The starting design was an 83-residue minibinder against a CarD-like/TRCF RNAP-interacting domain-containing protein from Chloroflexota. All structures and binding effects here are model predictions, and experiments might show otherwise.

Target sequence: MEELEIGDTVLHPIYGAGELVCIEQHGRDGESTDYYVIELVEGKGRLLTPVDKAEDLGLRKPVTKSERRTLSKVFSGAPRRLSEDYRKRRVVIDQRLRDGSFTEVGRVVRDLAWVENQGTATTGDRRLLKRAKELLAKELAASDAVSEEEALARIDAALEERISGAPGEGS

Starting binder: DNNYNVILEKFNGYAKVTIRDKETGDITTVFIYKENGEPIFVIETEYEIVPFAEEKAFLKAMSYYDGEVLDAVQEAIDYIKSQ

Folding the sequences together gives this model.
Amino acid sequence: MEELEIGDTVLHPIYGAGELVCIEQHGRDGESTDYYVIELVEGKGRLLTPVDKAEDLGLRKPVTKSERRTLSKVFSGAPRRLSEDYRKRRVVIDQRLRDGSFTEVGRVVRDLAWVENQGTATTGDRRLLKRAKELLAKELAASDAVSEEEALARIDAALEERISGAPGEGS
Amino acid sequence: DNNYNVILEKFNGYAKVTIRDKETGDITTVFIYKENGEPIFVIETEYEIVPFAEEKAFLKAMSYYDGEVLDAVQEAIDYIKSQ
């Protein structure tokens, strides 16, 4: 369950990639909590996440290339139905990103890309899609040892291939 | 976007931006203050604390939010720099 070791590269669903550098205790008045201290790769920020909440908050190691599914496989299934209520949809998507693996984050990307393709995406949906793509790109970049820009290009290409394989738009 | 309620509070020596998610009720609080003459930026949620020593890194992290939140944060930055 808690496989993180000092020196590990870690991913956070909101703050992105970082390195676990130490564990610190913080608190006063008889309350003390152990925190993972993560130095964020982009910009010199530090993330403090409680050790006992890290998994629930979505902190995890990137999957290795040999262990992950291909983008084609991740995107190939039928898109899952999302709530028609944007506010509920946003909350569910945020939770899936926090609970998710590489495969689940990719499925979020697939599902939101489908909503966009249907012409029903809100501005909020497009922002969620961008965030999910960026998270997926950070993990893909780590697993494939490529830049985030190259990883994003691969994601976009795989999405385009999946969408263009759908039935025509002659309706 | 209209996803958040935002309150900027200016105090002597620090600024506080409170961000409330309208759907979940979750609170994110941003503190901006000077330490040793340099601005420090802290994002605090229910469980996590994210201090930044560099404005560029802080603003990148805040890009998650919509324009109304970003406007309040910029006003807070400007206030602290004027102190």
């Amino acid at each position: 369950m808690e496989e993180l070791e000092i020196g590990d590269t870690v991913l956070h669903p909101i703050y992105g990639a970082g390195e676990l550098v130490c564990i610190e205790q913080h608190g006063r008045d008889g309350e003390s909590t152990d925190y993972y201290v993560i130095e964020l790769v982009e910009g010199k920020g530090r993330l403090l996440t409680p050790v006992d909440k890290a998994e629930d908050l979505g902190l995890r190691k990137p999957v290795t290339k040999s262990e992950r599914r291909t983008l084609s496989k991740v995107f190939s299934g039928a898109p899952r139905r999302l709530s028609e209520d944007y506010r509920k949809r946003r909350v569910v998507i945020d939770q899936r990103l926090r609970d998710g693996s590489f495969t689940e984050v990719g499925r979020v990307v697939r599902d939101l890309a489908w909503v966009e393709n249907q012409g029903t995406a809100t501005t909020g949906d497009r922002r969620l899609l961008k965030r999910a793509k960026e998270l997926l790109a950070k993990e893909l970049a780590a697993s494939d040892a490529v830049s985030e820009e190259e990883a994003l290009a691969r994601i976009d290409a795989a999405l385009e291939e999946r969408i263009s394989g759908a039935p025509g738009e002659g309706s | 976007d209209n996803n958040y309620n935002v309150i900027l509070e200016k105090f002597n020596g620090y600024a506080k931006v409170t961000i409330r998610d309208k759907e979940t009720g979750d609170i994110t609080t941003v503190f901006i203050y000077k330490e040793n003459g340099e601005p420090i930026f802290v994002i605090e949620t229910e469980y996590e604390i994210v201090p930044f020593a560099e404005e560029k890194a802080f603003l990148k992290a805040m890009s998650y939010y919509d324009g109304e939140v970003l406007d309040a944060v910029q006003e807070a930055i400007d206030y602290i720099k004027s102190q």

The binder laid its fifth strand along a target strand, with backbone hydrogen bonds from its I49 and P51 to target L48 and R46. Binder Y47, E48, V50 and F52 packed around this pairing, while E54, A57 and K60 met the target loop from E42 to K44. Binder D1, D21, E23, T24 and Y64 reached the target's arginine-rich helices. Each design was made from, and compared with, the best so far, called the reference.

## Design 1: F52Y and Y64G

With F52Y and Y64G together, predicted binding was much weaker. Binder F52 had rested on target L40 and G45, and Y64 on target R131. One swap added a hydroxyl and the other removed a whole ring, but the complex could not be modelled reliably, and neither could be blamed individually.

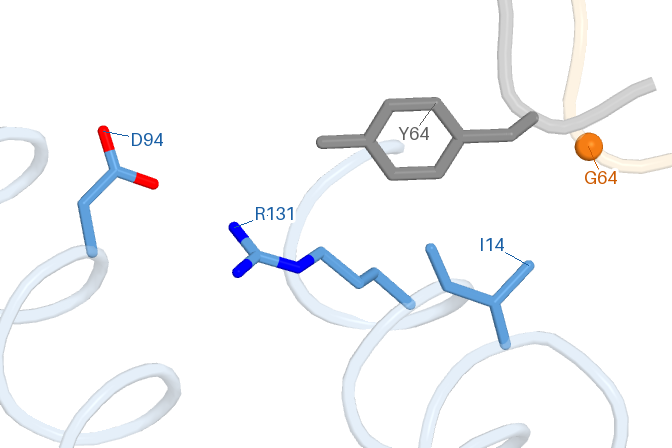
Y64G near target I14, D94 and R131, with the old side chain gray, the new one orange and target residues blue. In every panel, a dashed line is a polar contact in that particular model; the discussion ignores those that don't recur across predictions.

## Design 2: F52Y and E54T

The calculation strongly disfavored F52Y paired with E54T. Binder E54, in the loop after the fifth strand, had formed a salt bridge with target K44, which a short, neutral threonine cannot do. No dependable placement emerged, and the two effects remained entangled.

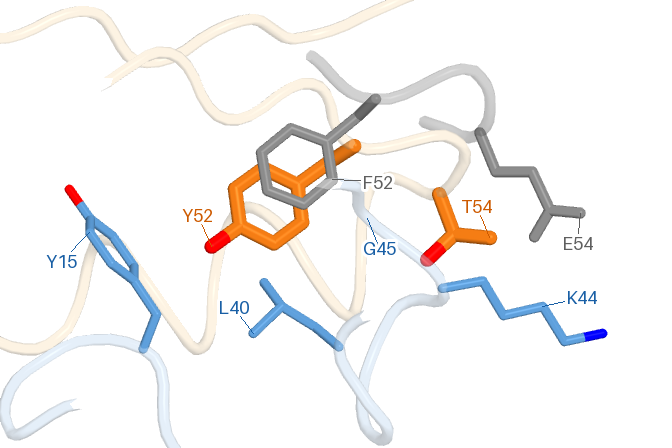
F52Y and E54T with target Y15, L40, K44 and G45.

## Design 3: Y64E

Y64E alone made predicted binding far weaker. A glutamate might seem a natural partner for target R131, yet the binder's position became uncertain. The tyrosine in this loop probably offered a broad packing surface that an opposite charge could not replace.

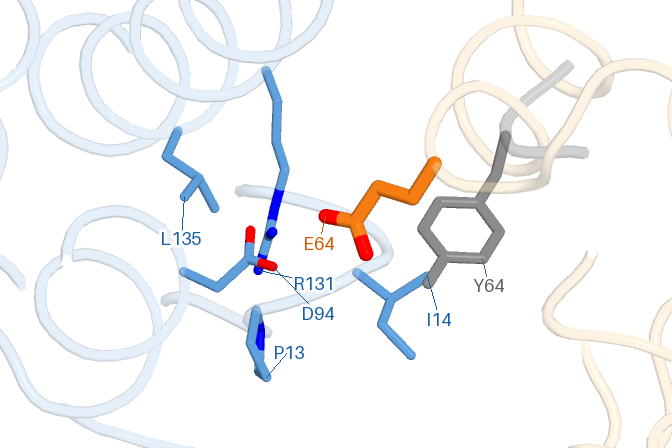
Y64E beside target I14, D94, R131 and L135.

## Design 4: V50W

V50W was heavily disfavored by the calculation. The valine sat in the middle of the paired strand, against target Y15 and L47. No trustworthy complex was obtained with tryptophan, whose bulk may have been hard to fit where two backbones approach so closely.

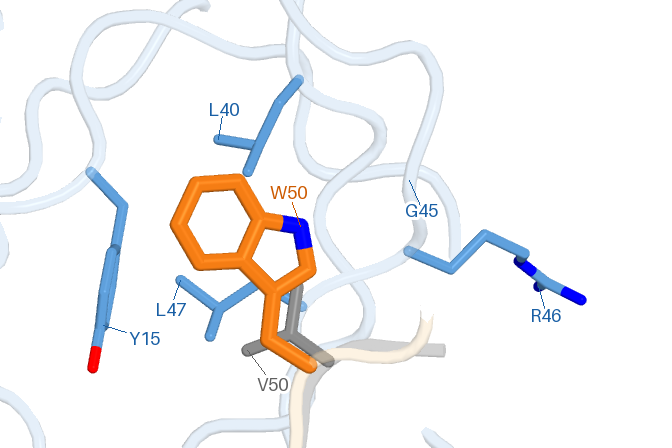
V50W among target Y15, L40, R46 and L47.

## Design 5: N12D

Predicted binding was essentially unchanged by N12D. Neither asparagine nor aspartate in this binder loop made a lasting contact with the target, so the added charge apparently had little to act on. The swap was not kept.

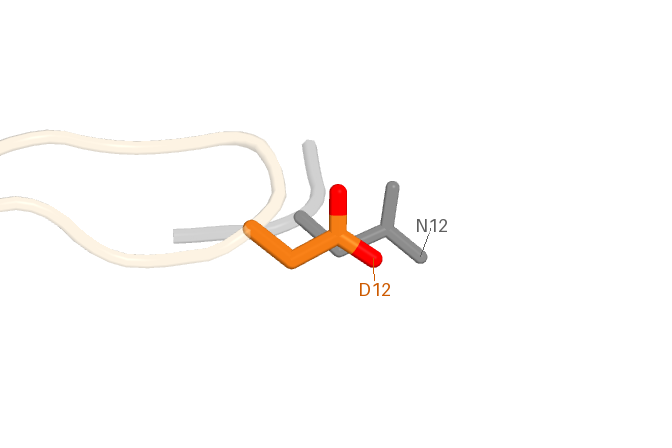
N12D, with no target residue near enough to be drawn.

## Design 6: E54L

E54L weakened predicted binding sharply. The glutamate had both packed against target K44 and paired with its charge, whereas leucine offers only packing. With no reliable model of the complex, the details were unclear, but this loop position seemed to prefer an acid.

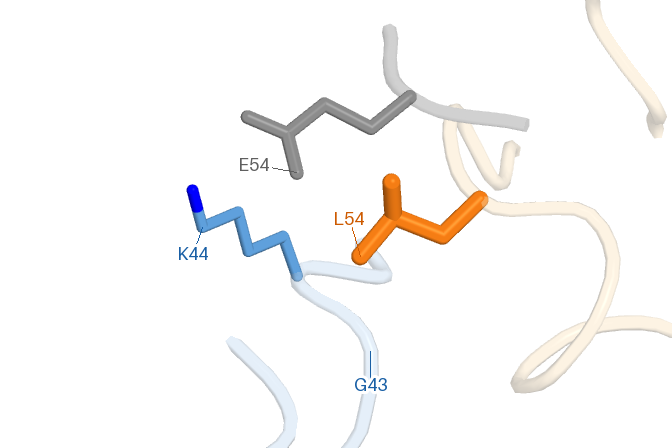
E54L next to target G43 and K44.

## Design 7: N3T and A57R

Combining N3T with A57R was strongly disfavored by the calculation. Binder N3 had only grazed target Y86 and R90, while A57, on the binder's first helix, lay against target G43. A long arginine could have crowded that close approach, although the docking was uncertain and neither swap was tried alone.

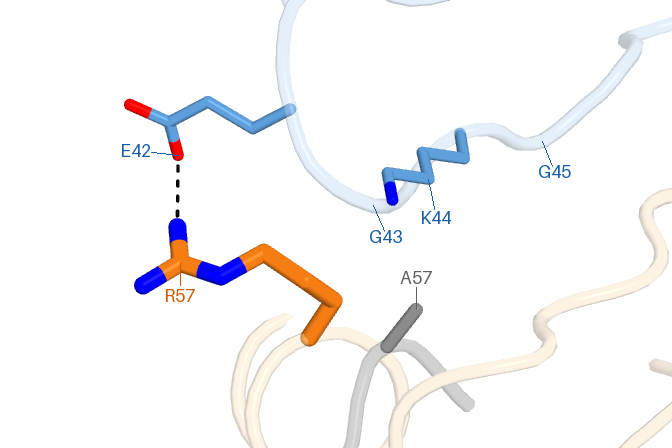
A57R facing target E42, G43, K44 and G45.

## Design 8: E48N and F52R

Predicted binding fell steeply with E48N and F52R. Binder E48 had hydrogen-bonded to target H12 and T49 and packed against L47 and L57 as well. The pair shortened that side chain and put a charge where F52 had met target L40. Either could explain why the binder found no convincing position.

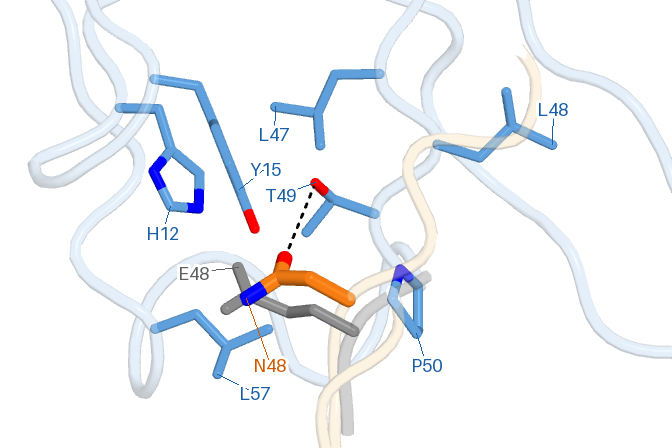
E48N surrounded by target H12, Y15, L47, T49 and L57.

## Design 9: E23S

E23S gave much weaker predicted binding. The serine in this binder loop gained a hydrogen bond to target R90 but gave up the glutamate's packing on V91. Elsewhere, binder E54 lost its salt bridge to target K44 and settled against G43. A longer, acidic side chain may suit this basic helix better.

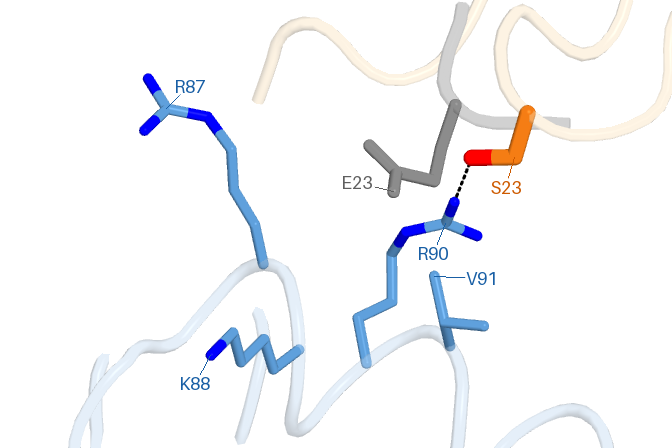
E23S alongside target R87, K88, R90 and V91.

## Design 10: D1Q and K60F

The calculation disfavored D1Q with K60F by a wide margin. Binder Q1 packed on target Y86, and F60 reached target Y15, E134 and K138, with a backbone hydrogen bond to R131. However, the salt bridges from D1 to target R127 and K60 to target E42 were gone, and binder E54 again traded its bridge to K44 for contact with G43. The new packing apparently did not repay the lost charge pairs.

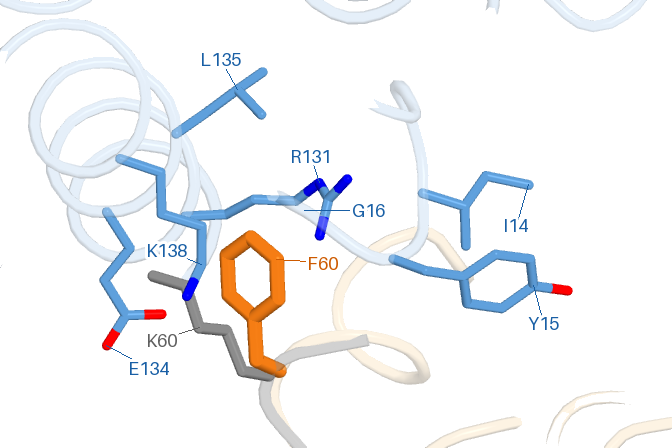
K60F near target Y15, R131, E134 and K138, with the old binder laid onto the new pose.

## Design 11: E23S and E48F

E23S together with E48F left predicted binding far weaker. A phenyl ring cannot make the hydrogen bonds that binder E48 had made to target H12 and T49, and the complex was poorly defined. Since E23S was already costly alone, the ring's own effect could not be judged.

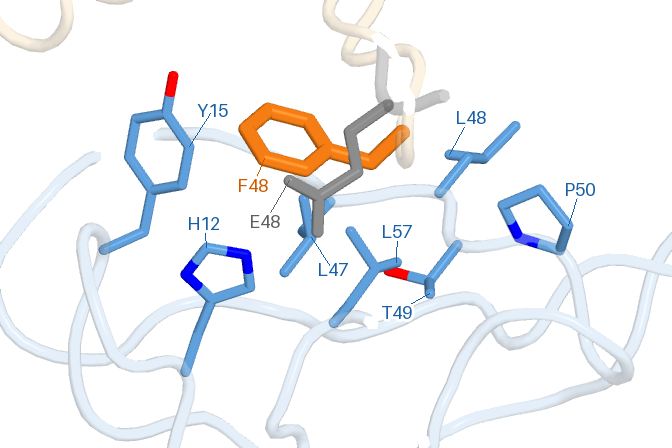
E48F with target H12, Y15, L47, T49 and L57.

## Design 12: V50A and P51I

With V50A and P51I, predicted binding was stronger, and this design became the reference. Binder A50 still touched target Y15 but no longer L47. I51 kept the backbone hydrogen bond to target R46 without the proline's packing on R46 and L48, and binder E54 gained contact with target G43.

These contacts did not obviously explain the gain. Isoleucine suits a strand better than proline, and alanine may have eased the fit, but the swaps were not separated.

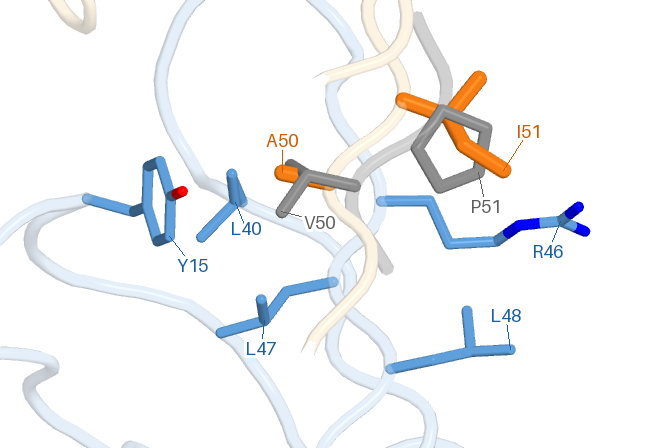
V50A and P51I opposite target Y15, L40, R46, L47 and L48.

## Design 13: A50W

A50W was disfavored by the calculation against the new reference. Tryptophan touched target H12 and L47 as well as Y15, and binder A53 gained a backbone hydrogen bond to target K44, while a salt bridge from binder K60 to target E148 disappeared. As in design 4, the large ring seemed a poor fit, despite its extra contacts.

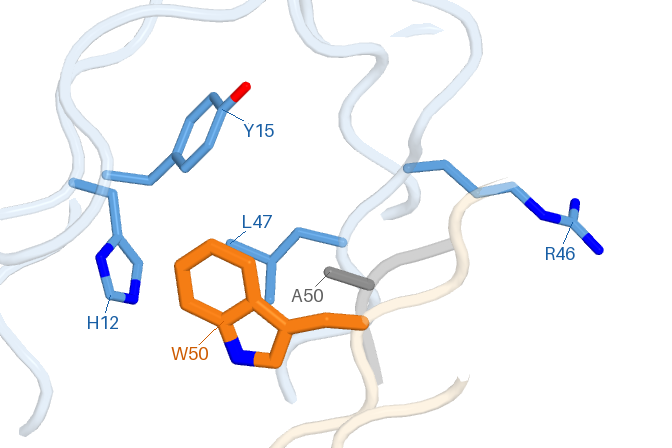
A50W against target H12, Y15, R46 and L47.

## Design 14: E48N and I51R

E48N with I51R produced much weaker predicted binding. Binder N48 retained the hydrogen bonds to target H12 and T49, and R51 the backbone bond to target R46. However, N48 now packed on Y15 and L47, losing L57, and binder Y47 came away from target P50. Shorter reach at position 48, or a positive charge near target R46, may have been responsible.

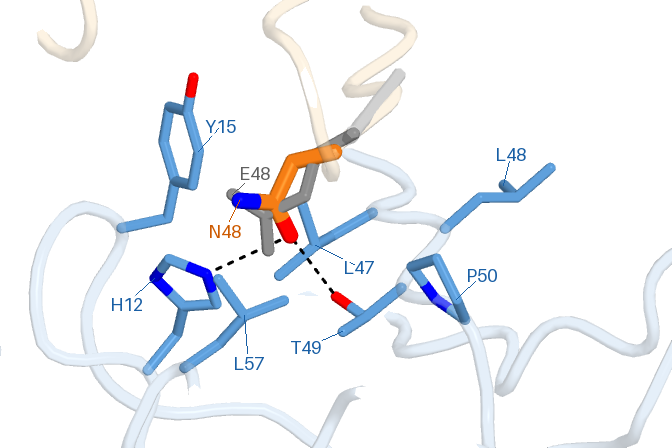
E48N amid target H12, Y15, L47, T49, P50 and L57.

## Design 15: N2F

N2F made no appreciable difference to predicted binding and was not carried forward. The phenylalanine lay on target Y86 and R87, where the asparagine had no persistent partner. Packing from a probably mobile chain end seemed to be worth little.

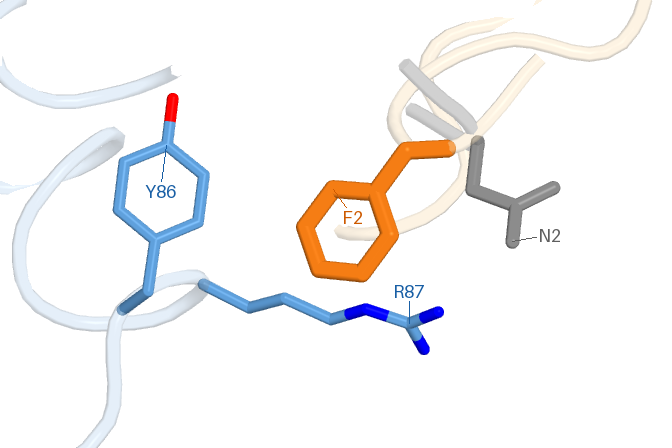
N2F beside target Y86 and R87.

## Design 16: F52Y

On its own, F52Y was favored by the calculation, and this design became the reference. Tyrosine stayed on target L40 and G45 but lost the contact with Y15 that phenylalanine had in the previous reference. Binder E48 also left target L47, and K60 lost its bridge to target E148. The contacts therefore did not account for the gain.

Designs 1 and 2 had also carried F52Y, so their poor showing probably reflected the accompanying swaps or the original V50 and P51.

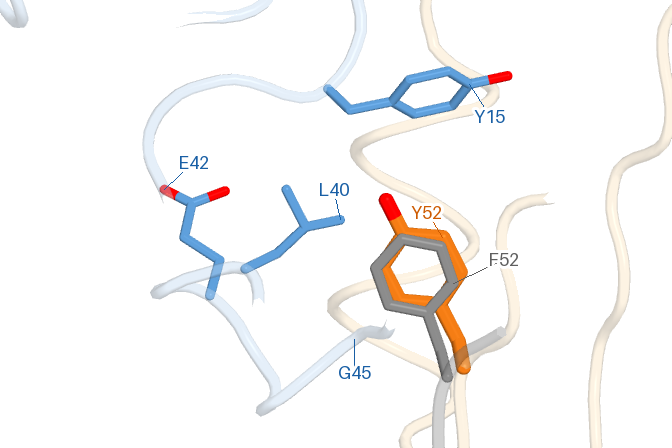
F52Y with target Y15, L40, E42 and G45.

## Design 17: Y4R

Y4R weakened predicted binding. The tyrosine, on the binder's first strand, had only brushed target R90, whereas arginine packed against it and brought like charges together. Binder D1 lost its salt bridge to target R127, although K60 regained the one to E148. Repulsion from the basic helix was a plausible cause, and the reference stood.

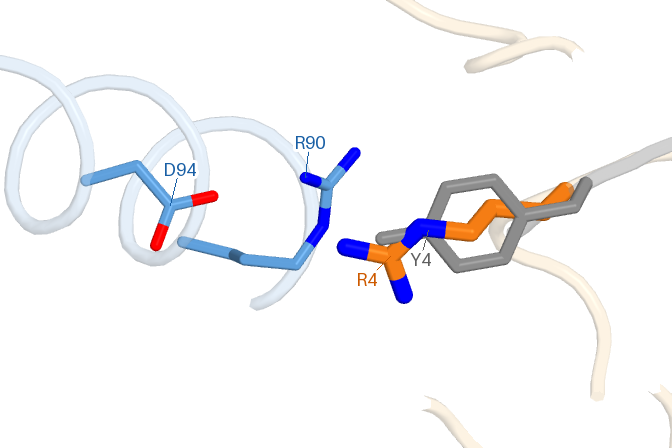
Y4R near target R90 and D94.

## What the target wants

The best was design 16, carrying V50A, P51I and F52Y. Its interface was modelled with confidence, and its predicted binding was far stronger than that of the start.

Final binder: DNNYNVILEKFNGYAKVTIRDKETGDITTVFIYKENGEPIFVIETEYEIAIYAEEKAFLKAMSYYDGEVLDAVQEAIDYIKSQ

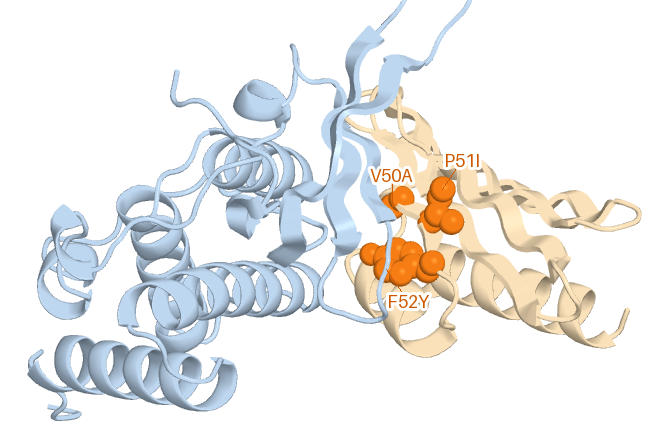
The final complex, with the target pale blue, the binder pale orange and the side chains that differ from the start as orange spheres.

The predictions favored a binder strand paired through I49 and I51 with target L48 and R46. Along it, the best combination was Y47 on target P50, K53 and L57, glutamate at 48 bonding to H12 and T49, alanine at 50 against Y15, isoleucine at 51, and tyrosine at 52 over L40 and G45.

Around the strand, they favored keeping binder E54 and a small A57 by the target's E42 to K44 loop, K60 paired with target E42, and the Y64 ring against target R131 and D94. Acids suited the basic helices: binder D1 and D66 paired with target R127, D21 paired with R90, and E23 packed on R87 and V91.

The calculations argued against tryptophan at binder position 50, a positive charge facing target R90, and giving up E23, E54 or Y64. The case for keeping D1, E48, A57 and K60 was less certain, because they were changed only alongside other swaps.